Designing a minibinder against a PemK/MazF family toxin

The target is a type II toxin-antitoxin system PemK/MazF family toxin from Sphingomonadales.

Target sequence: MIDLRRGDVVFYGERGEFTGKLRPGVIVQRESTLADSPSITVCGITSFSMPTHAARVALSPSPENGLEEQSFAMIDKIASISRSRVRRVFGHLNPDEINAIDRALRSWLQL

Starting binder: QLAEFDLPRQNLSHMKRYLEYLAERREERARAGEPPSPEEEELYRLALEFFDWARRERGIDIGSLSPPKHLSGSEKDDIAAYFRQLVAAIRAAA

A model of the two together, with the target as the first chain:
Amino acid sequence: MIDLRRGDVVFYGERGEFTGKLRPGVIVQRESTLADSPSITVCGITSFSMPTHAARVALSPSPENGLEEQSFAMIDKIASISRSRVRRVFGHLNPDEINAIDRALRSWLQL
Amino acid sequence: QLAEFDLPRQNLSHMKRYLEYLAERREERARAGEPPSPEEEELYRLALEFFDWARRERGIDIGSLSPPKHLSGSEKDDIAAYFRQLVAAIRAAA
Repeated sequence: MIDLRRGDVVFYGERGEFTGKLRPGVIVQRESTLADSPSITVCGITSFSMPTHAARVALSPSPENGLEEQSFAMIDKIASISRSRVRRVFGHLNPDEINAIDRALRSWLQL
Repeated sequence: QLAEFDLPRQNLSHMKRYLEYLAERREERARAGEPPSPEEEELYRLALEFFDWARRERGIDIGSLSPPKHLSGSEKDDIAAYFRQLVAAIRAAA
């Protein structure tokens, strides 16, 4: 059982019959629900920069976040996945990164 | 307009992977005896046009790029849109 926290940077598997490709993502689900939730809410992470995209939060590589190259959280690509698809935690966002994601989610979702 | 498009090496590498993906799709369809997909053929031509422009106008050697092994569905959608935007800007500047 993997202990999950909001702001964890994870590899997760895409849904598939055979070998799922592992994707990086960040957990954005309310912390208090993570221990027992059968579903985990994530935003995907990409290193592809799209200059006009409003729903990207830049994540610079750091030892803490575990990213190896300039990356972006895709705030418009929110997914609810089965807990079993979270394969590994490899980093955790710092508070400034979490706050930036929080601001982007509120804006994107008009909250 | 073209000056506003950032062309960092990691973006170009993802775009190269997409070109490879489209080439793979073309071969898969041919082996299966299937007709070409009009949308995939359009994107393939746009990707080739972009990289030809990049070689001629920016000195970018596609062979020097190190593409990722795989692209996610979200990345494919974004890259397809990006090729359309870039080639439209290239054609507008010609």

Every structure and effect described here is computed rather than measured, with effects judged by comparing predicted interfaces.

1. What does Q10H + N11A + H70R do to the starting binder? Result: the set is predicted to be harmful. In the binder's first helix, Q10 hydrogen-bonds to the backbone of target S47 and Q70, and N11 to that of target S49, while the binder's loop residue H70 rests against target K21. The candidate cannot be placed reliably, so its contacts are unknown. Losing the amide side chains, which suit exposed backbone, may contribute. The starting binder remains the baseline.

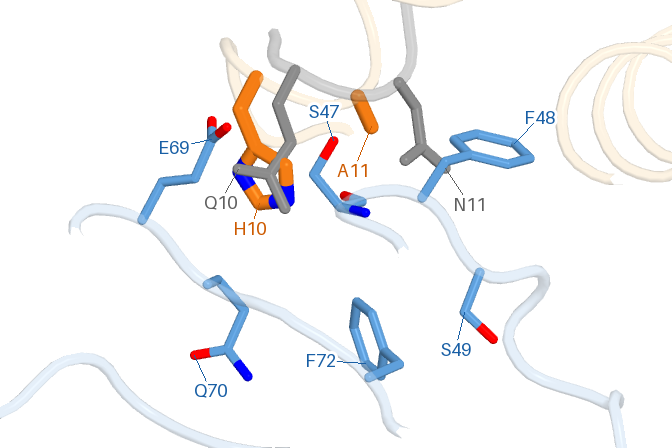
Q10H and N11A near target S47, S49 and Q70, with old side chains gray, new ones orange and target residues blue. Dashes in these pictures mark polar contacts in a single prediction; the text counts only contacts that most of the models share.

2. How does the binder respond to E4Q + R17H + H70Y? Result: the modelled interface improves greatly. Binder positions 4, in a loop, and 17, in the first helix, make no lasting target contact before or after. The pose shifts, and where H70 met target K21, Y70 lies against target P24, T46 and L67, hydrogen-bonding to target S47 through its backbone and to the backbone of target E68. Binder K69 also gains a salt bridge to that glutamate. A large ring with a polar tip plausibly suits this partly hydrophobic patch, though Y70 is not tested alone. All three changes enter the baseline.

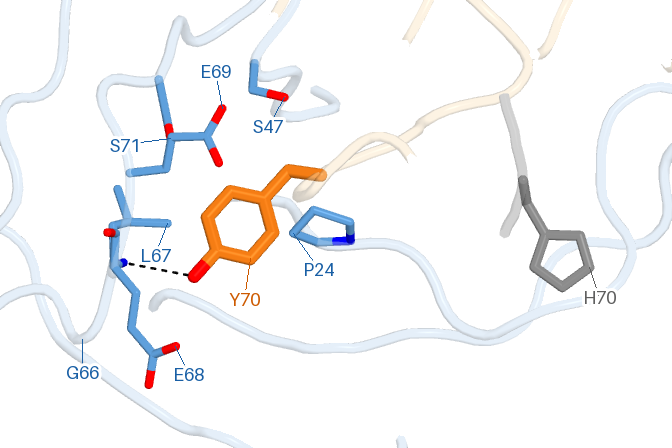
H70Y near target P24, S47, L67 and E68, with the old binder laid onto the new pose.

3. What follows from Y18F + S72A + I79A? Result: this candidate is less likely to bind, by the model. Binder position 18, in the first helix, stays clear of the target. In the loop, S72 only grazes the surface, and A72 settles against target G44. In the third helix, I79 leans on target F48, which A79 hardly reaches. Reduced hydrophobic cover for that ring is a plausible cost, and the baseline stands.

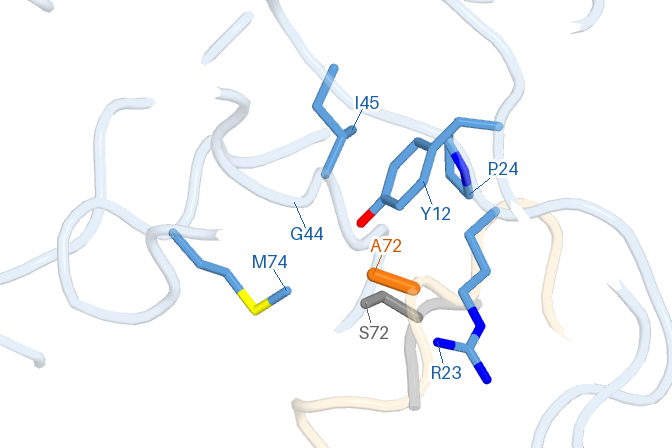
S72A among target Y12, R23, G44 and I45.

4. Is Y18Q + I79T + Y82I a gain or a loss? Result: it is predicted to be very damaging. Binder Y18 has no regular target partner, but I79 and Y82 both press on target F48 from the third helix. Threonine is smaller and more polar than isoleucine, and isoleucine lacks tyrosine's broad face, so both changes could weaken that packing. The model finds no dependable pose in which to check this.

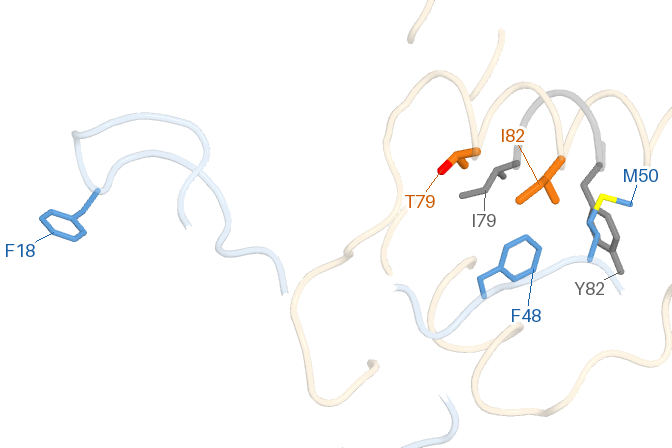
Y82I and I79T beside target F18, F48 and M50.

5. What happens with Y21R + Y70F + L71A? Result: the modelled interface deteriorates sharply, and the binder's placement becomes uncertain. Binder Y21, in the first helix, has no stable contact, and loop residue L71 only brushes target R23, P24 and I45. Phenylalanine at 70 keeps the ring but lacks the hydroxyl that can bond to the backbone of target E68. That loss may matter, as may the trimming of its neighbor.

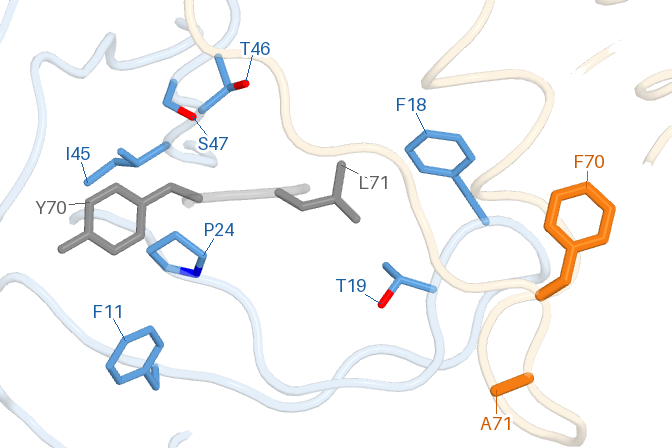
Y70F and L71A near target P24, I45, T46 and S47, with the candidate laid onto the earlier design's pose.

6. How does R25P + Y70G + E75D fare? Result: it is computed to be highly unfavorable. Binder G70 keeps none of the tyrosine's contacts. Along the same loop, E75 bonds to target T46 and touches M74, whereas D75 forms a salt bridge with target K77. Binder position 25 stays off the target, but proline there could disrupt the first helix. The new charge pair evidently does not offset the rest.

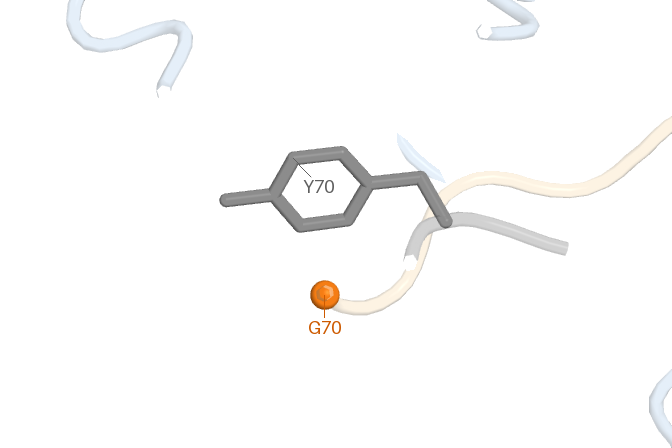
Y70G, with the old binder laid onto the new pose and no target residue close enough to draw.

7. What is the effect of S74K + E75D + K76V? Result: the set is predicted to be helpful. In the binder's loop, K74 keeps the serine's backbone hydrogen bond to target K77 and reaches target E14 for a salt bridge, despite the like charge of target R23 nearby. Binder D75 preserves the contacts with target T46 and M74. In the third helix, V76 meets target F18, where the lysine had no steady partner. Charge pairing and added hydrophobic contact may both help, and all three changes are carried forward.

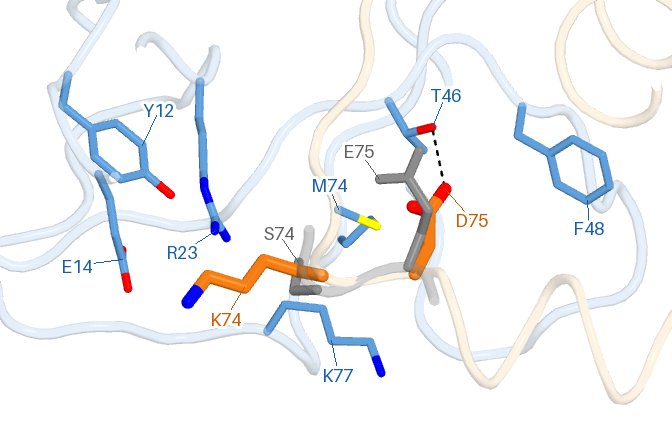
S74K and E75D near target E14, R23, T46, M74 and K77.

8. Where does Y70S + D78N + I79Y lead? Result: the candidate is much less likely to bind, by the model, and has no trustworthy pose. Serine is too small to replace binder Y70 against target F11, P24 and L67. In the third helix, asparagine removes the charge with which D78 pairs with target R56 and K77, and tyrosine adds bulk where I79 meets target F18 and F48. Any of these could be responsible.

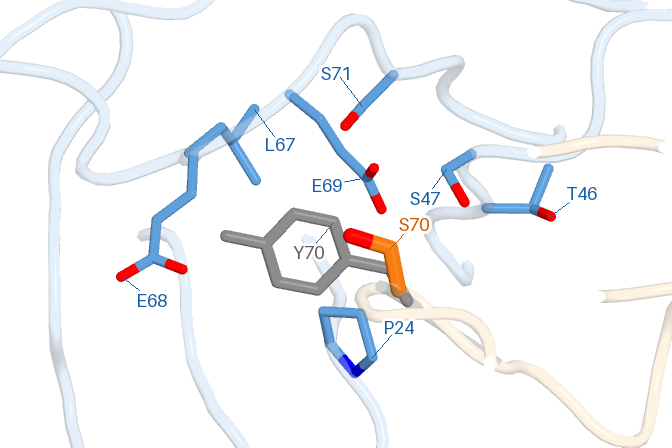
Y70S near target P24, S47, L67 and E68.

9. What comes of R25Q + D75E + D78L? Result: the modelled interface deteriorates greatly. In this baseline, binder R25 has a salt bridge to target E17, which Q25 loses. Binder E75 still bonds to target T46. Binder L78 touches target F48 but gives up the aspartate's salt bridges to target R56 and K77. Although binder D77 picks up the target lysine, the exchange of charge pairs for hydrophobic contact seems a poor one here.

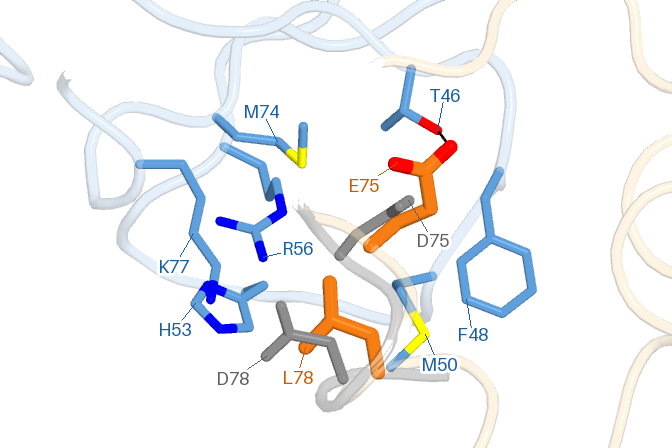
D78L and D75E near target T46, F48, R56 and K77.

10. How does the model judge Y70G + K74S + D75E? Result: the combination is predicted to be severely harmful. Binder G70 retains a backbone hydrogen bond with target S47 but none of the ring's packing. Binder S74 still holds target K77 yet loses the salt bridge to target E14, while E75 keeps the aspartate's partners. The backbone bonds that survive seem insufficient without these side chains.

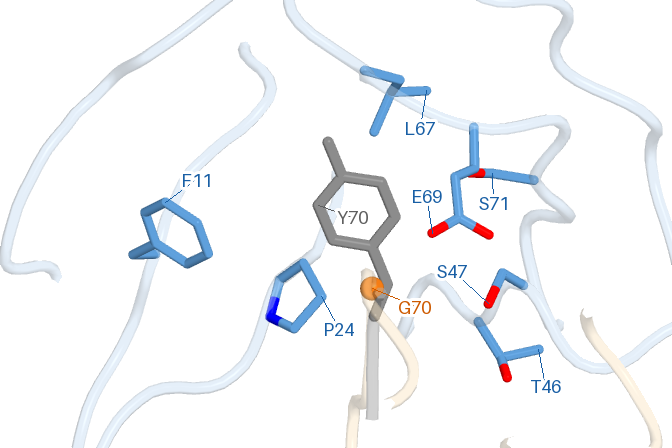
Y70G near target F11, P24, S47 and L67.

11. Does R25K + L71R + D78S help or hurt? Result: it is computed to be strongly unfavorable. Binder K25, though still positive, does not keep the salt bridge to target E17. Binder L71 lies on target F18, whereas R71 touches target T19. Binder S78 hydrogen-bonds to target R56 and contacts F48, but a neutral hydroxyl is probably a weak substitute for a carboxylate between target R56 and K77.

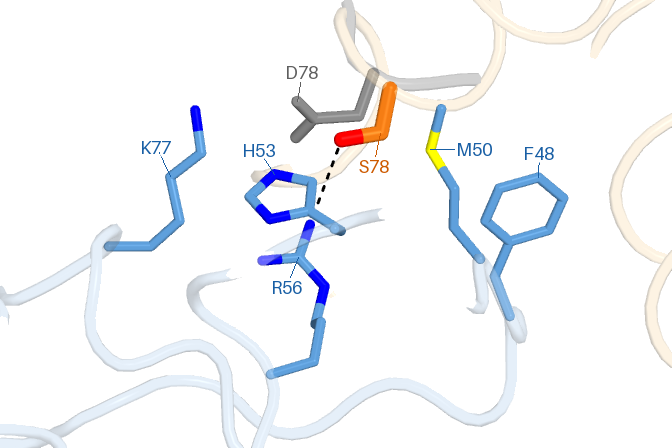
D78S near target F48, R56 and K77.

12. What does N11S + K74Q + I79W bring? Result: by the model, binding becomes far less likely. Binder S11 keeps the bond to the backbone of target S49 but packs only against F48. Binder Q74 leaves target E14 and K77 for F48 and R56. Binder W79 stays on target F48 while losing F18. The loop's changed partners suggest it is displaced, perhaps by the bulky tryptophan or the missing lysine charge.

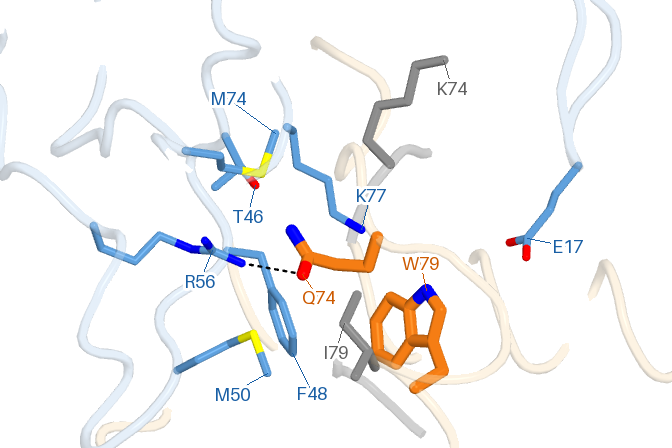
K74Q and I79W near target F48, R56 and K77.

13. What about Q1S + S66G + F83L? Result: these changes are predicted to be advantageous. Binder positions 1 and 66 lie in loops and 83 in the third helix, and none contacts the target consistently before or after. Binder Y70 even loses its contact with target F11. The contacts do not explain the gain, which might come from loop flexibility or the binder's internal packing. This candidate becomes the baseline.

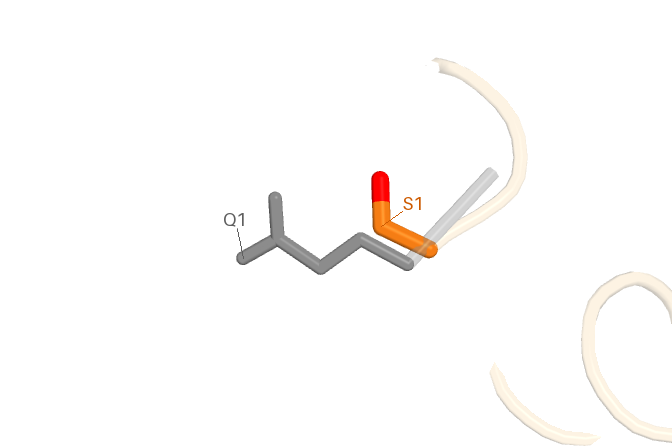
Q1S, with no target residue close enough to draw.

14. How does Y21W + K69Q + G73Q turn out? Result: it is predicted to be very damaging. Binder W21 gains contact with target F18. Binder Q73, in place of a glycine that skims target R23, hydrogen-bonds to target E14 and the backbone of E17 and F18. However, loop residue Q69 reduces the salt bridge with target E68 to a hydrogen bond, and binder S72 loses its backbone bond to target R23. The new contacts may come at the expense of the loop's fit.

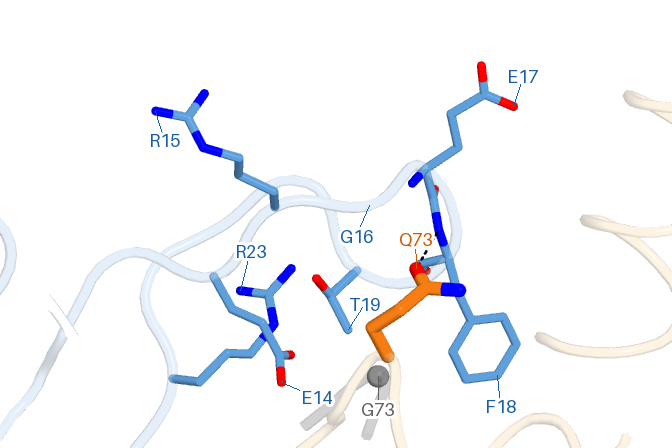
G73Q near target E14, E17, F18 and R23.

15. What difference does Q10R + Y70F + K74S make? Result: the modelled interface deteriorates a great deal. Binder R10 still bonds to the backbone of target S47, but no longer to that of Q70. Binder F70 stays against target P24 and L67 yet loses the hydrogen bonds with S47 and E68, and binder S74 lacks the salt bridge to target E14. Ring packing apparently cannot make up for these polar losses.

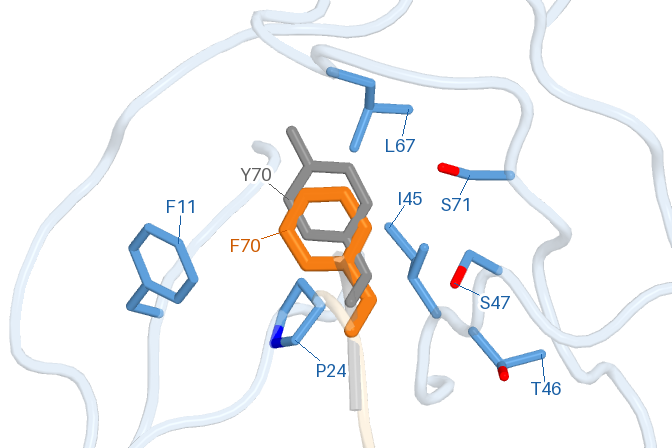
Y70F near target F11, P24, S47 and L67.

16. What is predicted for S72K + K74Y + D78E? Result: the set is computed to be highly unfavorable. Binder K72 loses the backbone bond to target R23, and Y74 abandons target E14 and K77, scarcely reaching T46. Binder E78 keeps the salt bridges to target R56 and K77, so that charge pairing does not by itself secure the interface. Binder Y70 also loses its backbone-to-backbone bond with target S47, suggesting that the bulkier residues unseat the loop.

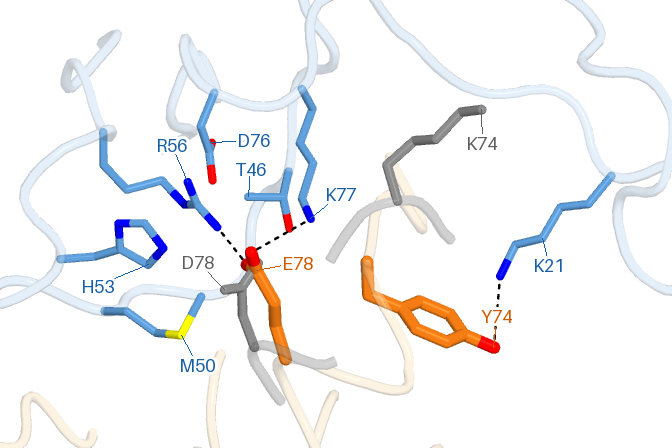
D78E and K74Y near target T46, R56 and K77.

17. How does the baseline respond to Q10K + Y21E + D78S? Result: the candidate is far less likely to bind, by the model. Binder K10 bonds to the backbone of target Q70 but no longer to that of S47, and position 21 stays out of contact. Binder S78 again offers target R56 a hydrogen bond in place of a salt bridge and lets go of target K77. Weaker polar anchoring from the first and third helices is a reasonable explanation.

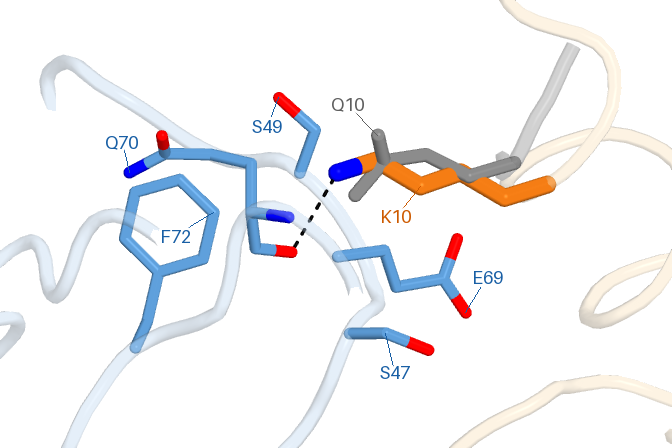
Q10K near target S47, E69 and Q70.

18. What does H14E + Y70K + I79L do? Result: it is predicted to be severely harmful, leaving no reliable pose. In the binder's first helix, H14 both packs and hydrogen-bonds with target S47 and F48, a double role that glutamate may fill poorly. Lysine removes the ring at binder position 70, and leucine reshapes the side chain at 79 that meets target F48. Their separate effects cannot be told apart.

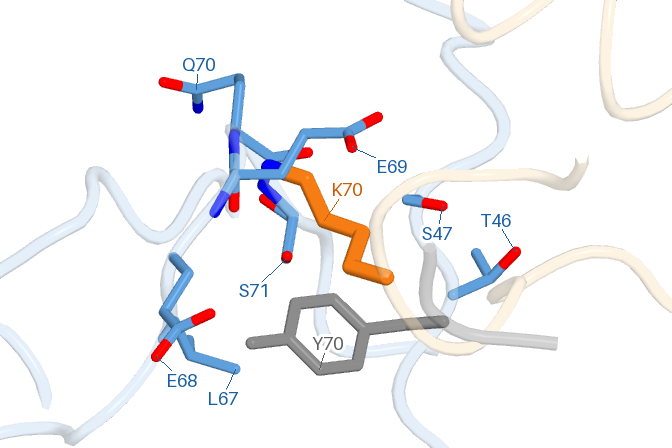
Y70K near target S47, L67 and E68, with the candidate laid onto the earlier design's pose.

The best design overall is candidate 13, which carries Q1S + E4Q + R17H + S66G + H70Y + S74K + E75D + K76V + F83L. Its interface is modelled with confidence, and it is predicted to be much more likely to bind than the starting binder.

Final binder: SLAQFDLPRQNLSHMKHYLEYLAERREERARAGEPPSPEEEELYRLALEFFDWARRERGIDIGSLGPPKYLSGKDVDDIAAYLRQLVAAIRAAA

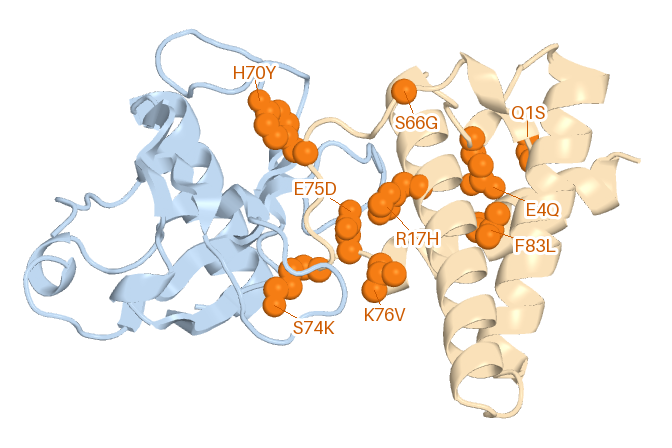
The final complex, with the target pale blue, the binder pale orange and side chains that differ from the start as orange spheres.

What does this target want from a binder? Because changes always come in groups, each preference is an inference. The predictions favor tyrosine at binder position 70, with its ring against target P24 and L67 and hydrogen bonds to target S47 and E68. Around target S47, F48 and S49, they favor the hydrogen-bonding side chains of binder Q10, N11 and H14, with binder I79 and Y82 giving F48 hydrophobic cover. They also favor complementary charges: binder K69 for target E68, K74 for target E14, and D78 for target R56 and K77. Binder D75 supplies a hydrogen bond to target T46, as glutamate also can.

The predictions argue against replacing Y70, even with phenylalanine, against removing the charge at 69, 74 or 78, against reshaping I79, and against bulky residues at 72 and 73. New contacts tend not to pay off in the model when they displace those the binder's loop already makes.